The binder covered a mostly helical surface, with nonpolar and aromatic side chains set among polar ones, on an acyl-CoA oxidase C-terminal domain-containing protein from Peronosporaceae.

Target sequence, possibly a single domain: MQFIANIGKPSYSQPRSKQQWLGLDTFVDVYQQRFLHLLGELEQKVVAEPSTAAGIQNNSMHCYKLANAYTYLVLVTNFVEAVRSPSTLTSERLSSAEILHVLQLLCRLFTLTQLDTFAGEFIESGCVFPTDMPLIRANIEELLVQIRPHAVTLVDGFNLSDHVLNSTLGRYDGNVYEALYESAQHDPLNHSSDKVALHELLRPIRDEIARETASKSRL

Starting minibinder, 63 residues: SLEDILKEMMRFFISDPGKREFLRNSDEGQPILPFLYNFSQDLSEENGDDDVIDAVDELLESL

Predicted starting complex, target first:
Amino acid sequence: MQFIANIGKPSYSQPRSKQQWLGLDTFVDVYQQRFLHLLGELEQKVVAEPSTAAGIQNNSMHCYKLANAYTYLVLVTNFVEAVRSPSTLTSERLSSAEILHVLQLLCRLFTLTQLDTFAGEFIESGCVFPTDMPLIRANIEELLVQIRPHAVTLVDGFNLSDHVLNSTLGRYDGNVYEALYESAQHDPLNHSSDKVALHELLRPIRDEIARETASKSRL
Amino acid sequence: SLEDILKEMMRFFISDPGKREFLRNSDEGQPILPFLYNFSQDLSEENGDDDVIDAVDELLESL
């Protein structure tokens, strides 16, 4: 919660270049700023109410937005940290350099597609400008081109990861949630959160790839 | 305080069986679980034992 100390402080942000919108530290910063902005807005709404509890109850939609913004901040922060750590390079299926490159492409694509989906919140926070959005979307298109040659490796890598991570995942014929629940009971802080984070990170990426494939077929 | 706001948000999200079921069973509720998990841990480290933290931990264990 160290970055929360910056709530209410002025944000001096300027439009960024297309290259700056590939920077991993840029991603963490803008996701923190969106979260801090939503938190500050909720605080102002709550102060206007008779009690904190009443303020939260009367601003329930804002509370859901804030919790969602926090979750994606955690996902992006963890993804950025993972693609910097040499410990992510222990896979026997891929070379360490190839794995790192693919993971960095995925991290950028995930971060930018979620930023595009929630553009209104990011722009309202003042850390992203309307003029940034065409650059972000251009980067998304270029990342999809770069990821396409790795699509088979990504599918194969995730199938292997599911197989290696847990033998109960080999029974994902309907029992994955039970396996995650059991893992959470033993180590709820690390194991369950990491698995949920991985699945949530990949879902939007698969959807974006499918949308791009369908769009190209129509042209 | 901001900690008070965050604690009341956690209390709100688990306040009744309908909201707990929303967290368990809906696509829109699933992203709330990492918020509950991480802030429950963070606040526990700063404040020690707390009734909201204990209630959140009980819910997460039940999922």

Every structure and every effect on binding described here came from computation, not experiment. Each variant was built on and compared with the baseline, the best design up to that point.

The first variant, Phe35→Tyr, altered a ring in binder helix 3 that lay against target Ala67 and Tyr70. The predicted change in binding was a large decrease. Tyrosine kept both neighbours, so the cost may have come from burying a hydroxyl without a hydrogen-bond partner.

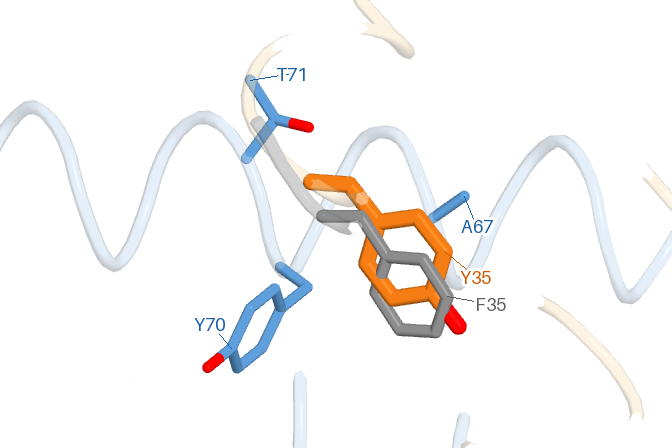
Phe35→Tyr, with the old side chain gray, the new one orange, and target Ala67, Tyr70 and Thr71 blue. Dashes in these pictures mark polar contacts in a single prediction; the discussion ignores those that don't recur across predictions.

Phe13→Val shortened a helix 1 side chain that touched target Cys63, Tyr64 and Ala67. By prediction, it probably impaired binding severely. No reliable bound arrangement emerged; valine may have been too small to fill the space, and it also favors helices poorly.

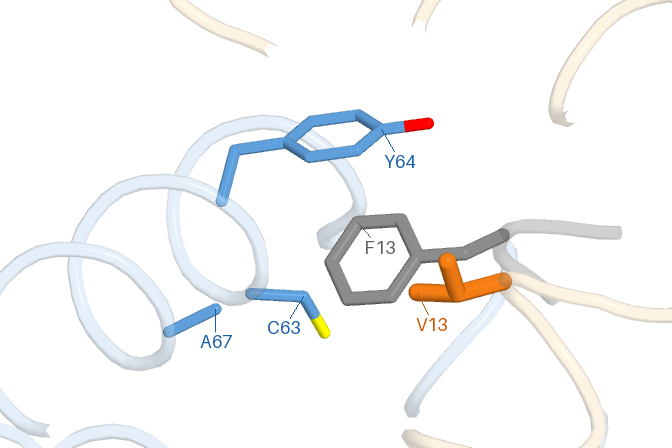
Phe13→Val beside target Cys63, Tyr64 and Ala67.

Met9→Tyr replaced a flexible helix 1 side chain nestled among target Leu42, Ile56, Cys63 and Leu66. With tyrosine there, computed affinity fell sharply. The complex could not be modelled with confidence, but a rigid ring plausibly fitted this nonpolar patch less well.

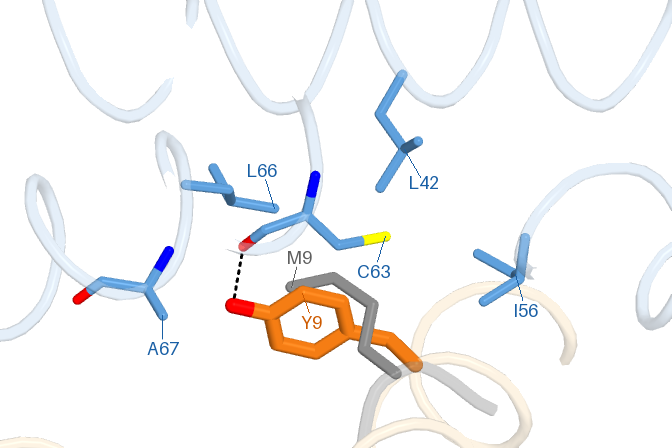
Met9→Tyr among target Leu42, Ile56, Cys63 and Leu66.

Asp42→Glu lengthened a helix 3 acid resting against target Met1. The predicted result was an increase in binding, and this variant became the baseline. Glutamate hydrogen-bonded to the backbone of Met1, probably thanks to the reach of its extra methylene, and binder Glu3 also met that residue.

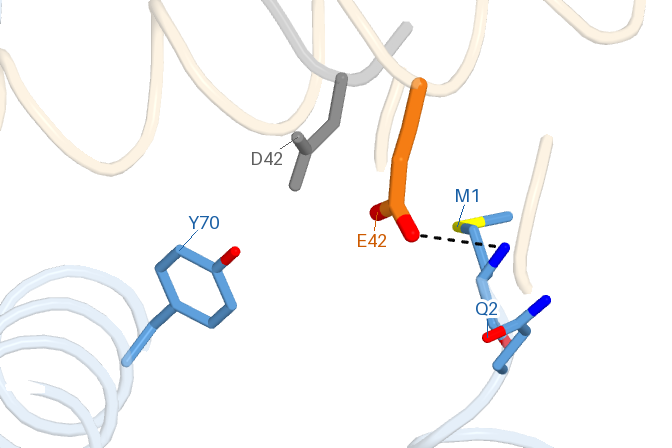
Asp42→Glu near target Met1, Gln2 and Tyr70.

Leu33→Thr/Tyr37→Lys changed helix 3, where the leucine grazed target Ser192 and the tyrosine leaned on target Leu189. The pair probably weakened binding greatly, according to the calculation. No trustworthy placement was found. Lost nonpolar surface might have been responsible, but neither substitution could be singled out.

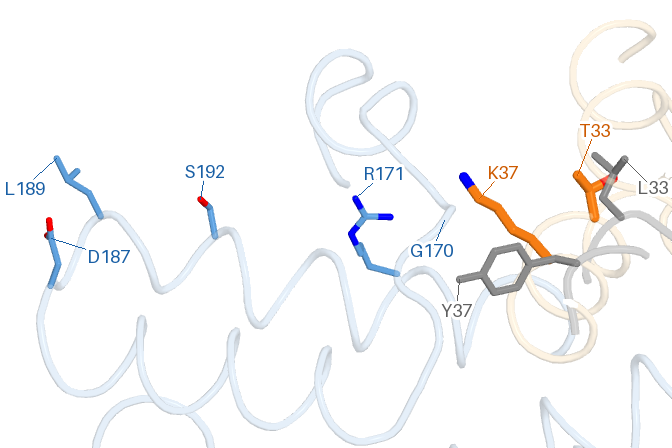
Leu33→Thr/Tyr37→Lys with target Asp187, Leu189 and Ser192.

Phe35→Tyr was then tried on the Glu42 baseline, where the ring still touched target Ala67 and Tyr70. When tyrosine went in, predicted affinity dropped steeply. Those contacts persisted, but binder Glu42 lost its hydrogen bond to target Met1. The repeated result suggested that this site tolerated a hydroxyl poorly.

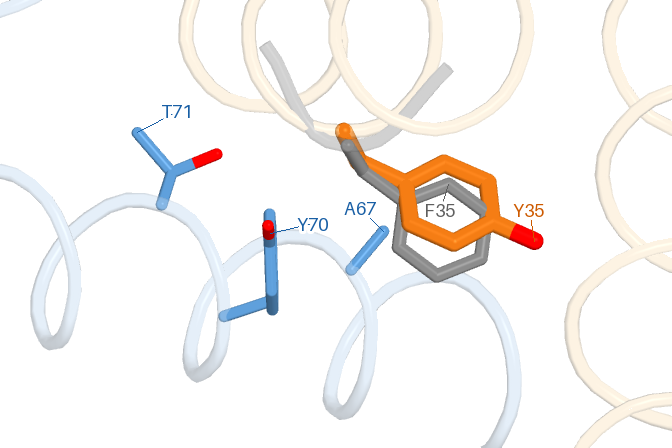
Phe35→Tyr beside target Ala67, Tyr70 and Thr71.

Pro34→Phe replaced a helix 3 proline that contacted target Thr71 and Ser193. The computed change in binding was an increase, and Phe34 joined Glu42 in the baseline. The binder shifted, and the new ring met target Tyr70, Thr71, Val74 and Ile205, while binder Phe35 gained the target's Leu66 and Phe35. Broader nonpolar burial likely outweighed the contacts lost along helix 1.

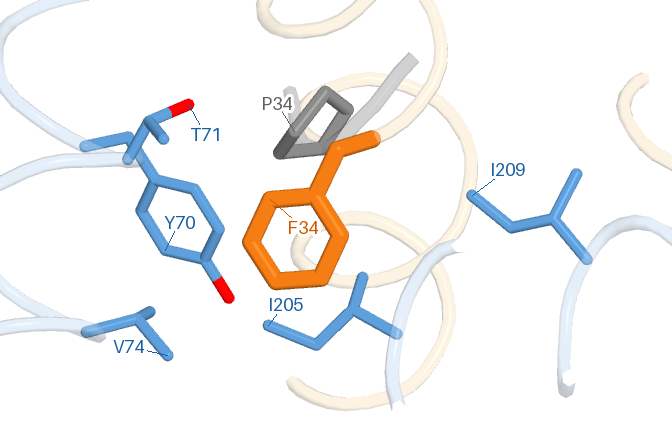
Pro34→Phe, the old binder laid onto the new pose, with target Tyr70, Thr71, Val74 and Ile205.

Gln30→Phe/Phe39→Met also lay in helix 3. The glutamine had no lasting contact, whereas the phenylalanine touched target Ile4, Phe35 and Tyr70, and its backbone hydrogen-bonded to Tyr70. Modelling indicated that binding probably suffered badly. The new ring only brushed target Thr71 and Leu189. Methionine kept the old neighbours, but the binder moved and its residues 38 and 39 lost their hydrogen bonds to Tyr70, a possible cause.

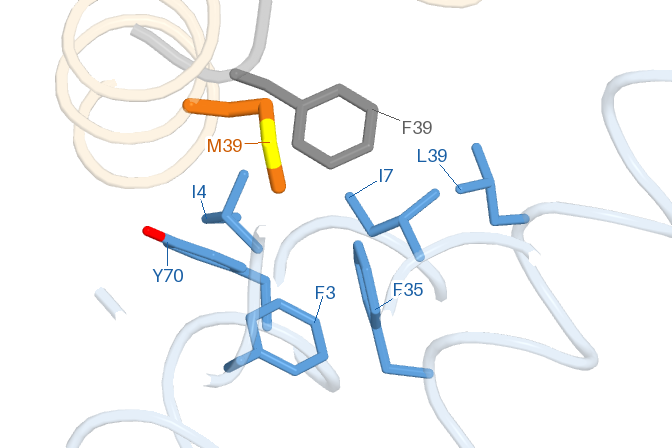
Phe39→Met among target Ile4, Phe35 and Tyr70.

Leu33→Asp put a charge at a helix 3 position that now had no persistent target contact. With aspartate in place, expected affinity fell. It found no partner either, so its own contacts did not explain the result. Aspartate's low helix propensity may have contributed to a shift that separated binder Phe34 from target Tyr70.

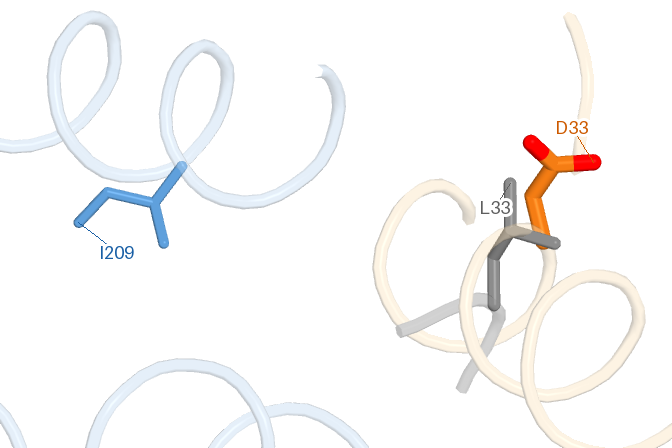
Leu33→Asp with target Ile209.

Phe12→Gln/Ile32→Tyr changed a helix 1 ring lying on target Ile56 and Gln57, and a helix 3 side chain lying on target Tyr64 and Ala67. The predicted effect was a gain in binding, and both entered the baseline. Glutamine stayed against Ile56 and hydrogen-bonded to the backbone of target Ala53, while tyrosine added target Cys63 to the old contacts. The new bond, the wider packing or both could have helped.

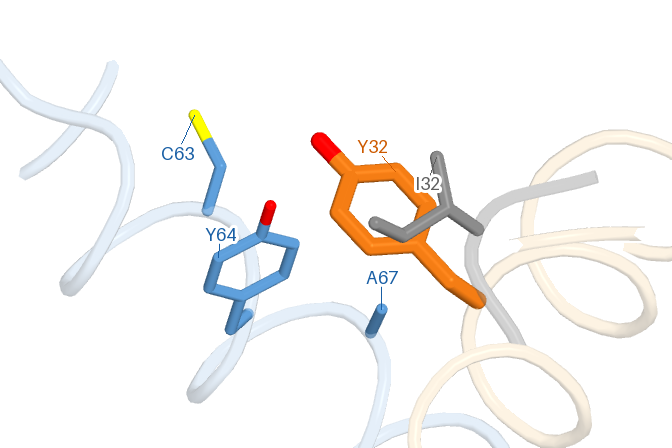
Ile32→Tyr beside target Cys63, Tyr64 and Ala67.

Tyr32→Phe removed the hydroxyl from the binder ring covering target Cys63, Tyr64 and Ala67. In the model, this probably impaired binding greatly. Local contacts survived, but the binder shifted, losing contacts with target Leu198 and Leu202 and the salt bridge from its Asp27 to target Lys195. The hydroxyl may have helped orient the binder, although no hydrogen bond to the target accounted for this.

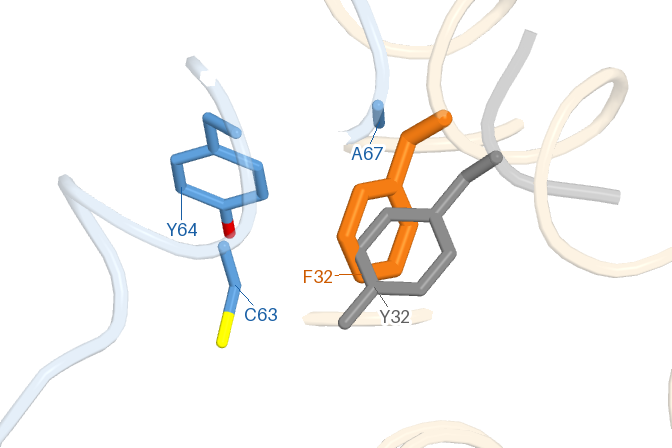
Tyr32→Phe against target Cys63, Tyr64 and Ala67.

Phe34→Leu/Phe39→Arg replaced two binder rings, the first touching target Tyr70, Thr71, Val74, Leu201 and Leu202, the second target Ile4, Phe35 and Tyr70. When both went in, computed affinity fell a long way. In the repositioned binder, leucine met target Thr71 and Val196, and arginine met target Met1 and Tyr70. A smaller side chain and a charged one presumably covered these largely nonpolar patches less well, though their effects were not separated.

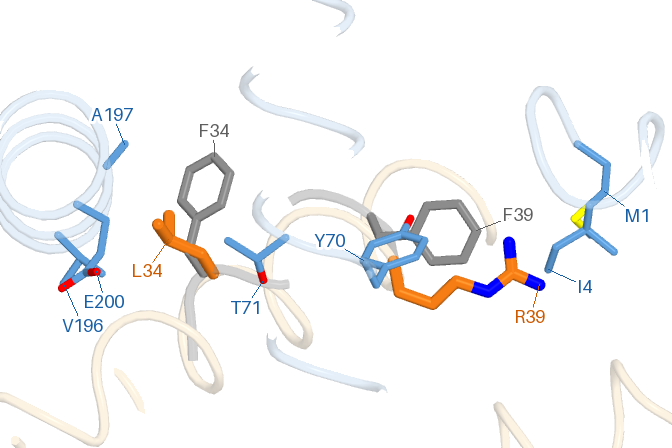
Phe34→Leu/Phe39→Arg, the old binder laid onto the new pose, with target Met1, Tyr70, Thr71 and Val196.

Met9→Trp/Glu42→Phe exchanged the methionine against target Ile56 and Cys63, and the glutamate that bonded to target Met1 and touched target Ile4. The predicted change was a large loss of binding. Tryptophan kept methionine's partners, but phenylalanine made no stable contact, and the binder shifted. Crowding at position 9 or the missing hydrogen bond at 42 could each have contributed.

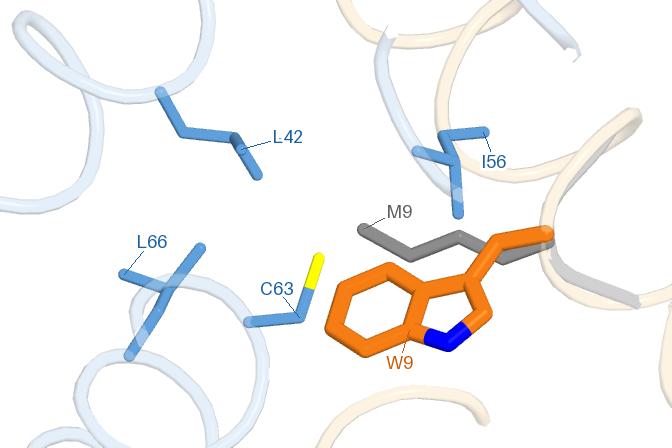
Met9→Trp, the old binder laid onto the new pose, with target Leu42, Ile56, Cys63 and Leu66.

Phe22→Glu/Phe39→Tyr altered a helix 2 ring on target Tyr64 and the helix 3 ring on target Ile4, Phe35 and Tyr70. The calculation suggested that binding was probably much weaker. Glutamate hydrogen-bonded to Tyr64, but the binder moved and the new tyrosine merely skimmed target Met1. One polar bond likely could not repay the lost aromatic packing.

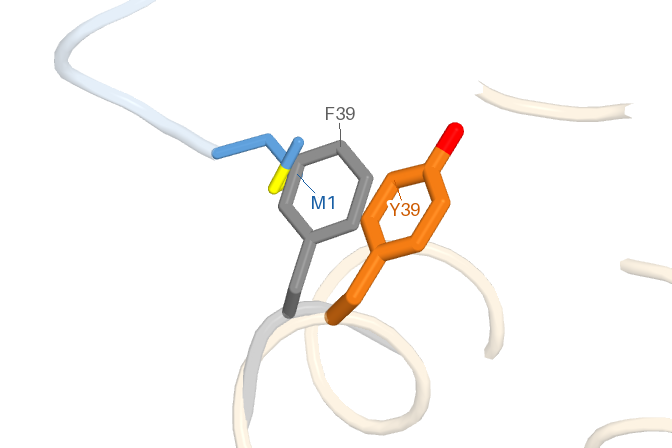
Phe39→Tyr, the old binder laid onto the new pose, with target Met1.

Tyr32→Trp enlarged the binder ring over target Cys63, Tyr64 and Ala67. With tryptophan there, modelled affinity dropped sharply. The same neighbours remained, yet the binder slid away from target Leu198 and Leu202, as it had with phenylalanine. Tyrosine's particular shape and polarity seemed to matter more than aromatic character alone.

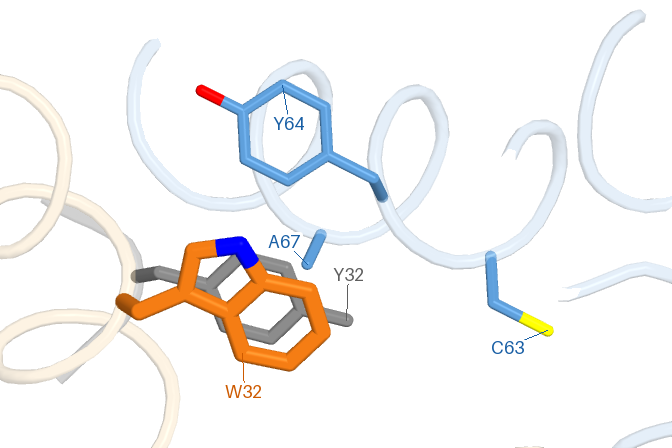
Tyr32→Trp over target Cys63, Tyr64 and Ala67.

The best design overall carried Phe12→Gln/Ile32→Tyr/Pro34→Phe/Asp42→Glu. It was predicted to bind far better than the starting design, with a confidently modelled interface.

Final sequence: SLEDILKEMMRQFISDPGKREFLRNSDEGQPYLFFLYNFSQELSEENGDDDVIDAVDELLESL

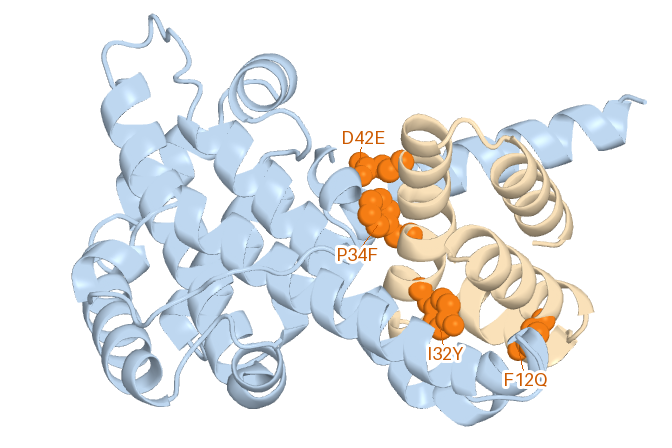
The final complex, with the target pale blue, the binder pale orange, and side chains differing from the start as orange spheres.

The predictions favored a binder whose helix 3 laid aromatic rings across the target helix from Cys63 to Val74: tyrosine at binder position 32, and phenylalanine at 34 and 35. Phenylalanine also appeared preferred at 39, although it was only replaced in paired substitutions. In helix 1, they favored flexible Met9 and, on early evidence, Phe13. Around this core, they favored polar side chains able to reach the target backbone: Glu42, and possibly Gln12, which arrived together with Tyr32.

They disfavored a hydroxyl at binder position 35, phenylalanine or tryptophan at 32, bulky rings at 9, valine at 13 and aspartate at 33. Several poorer variants kept their local contacts while losing distant ones, so the favored side chains seemed to be those that both suited their own patch and preserved the placement of the whole binder.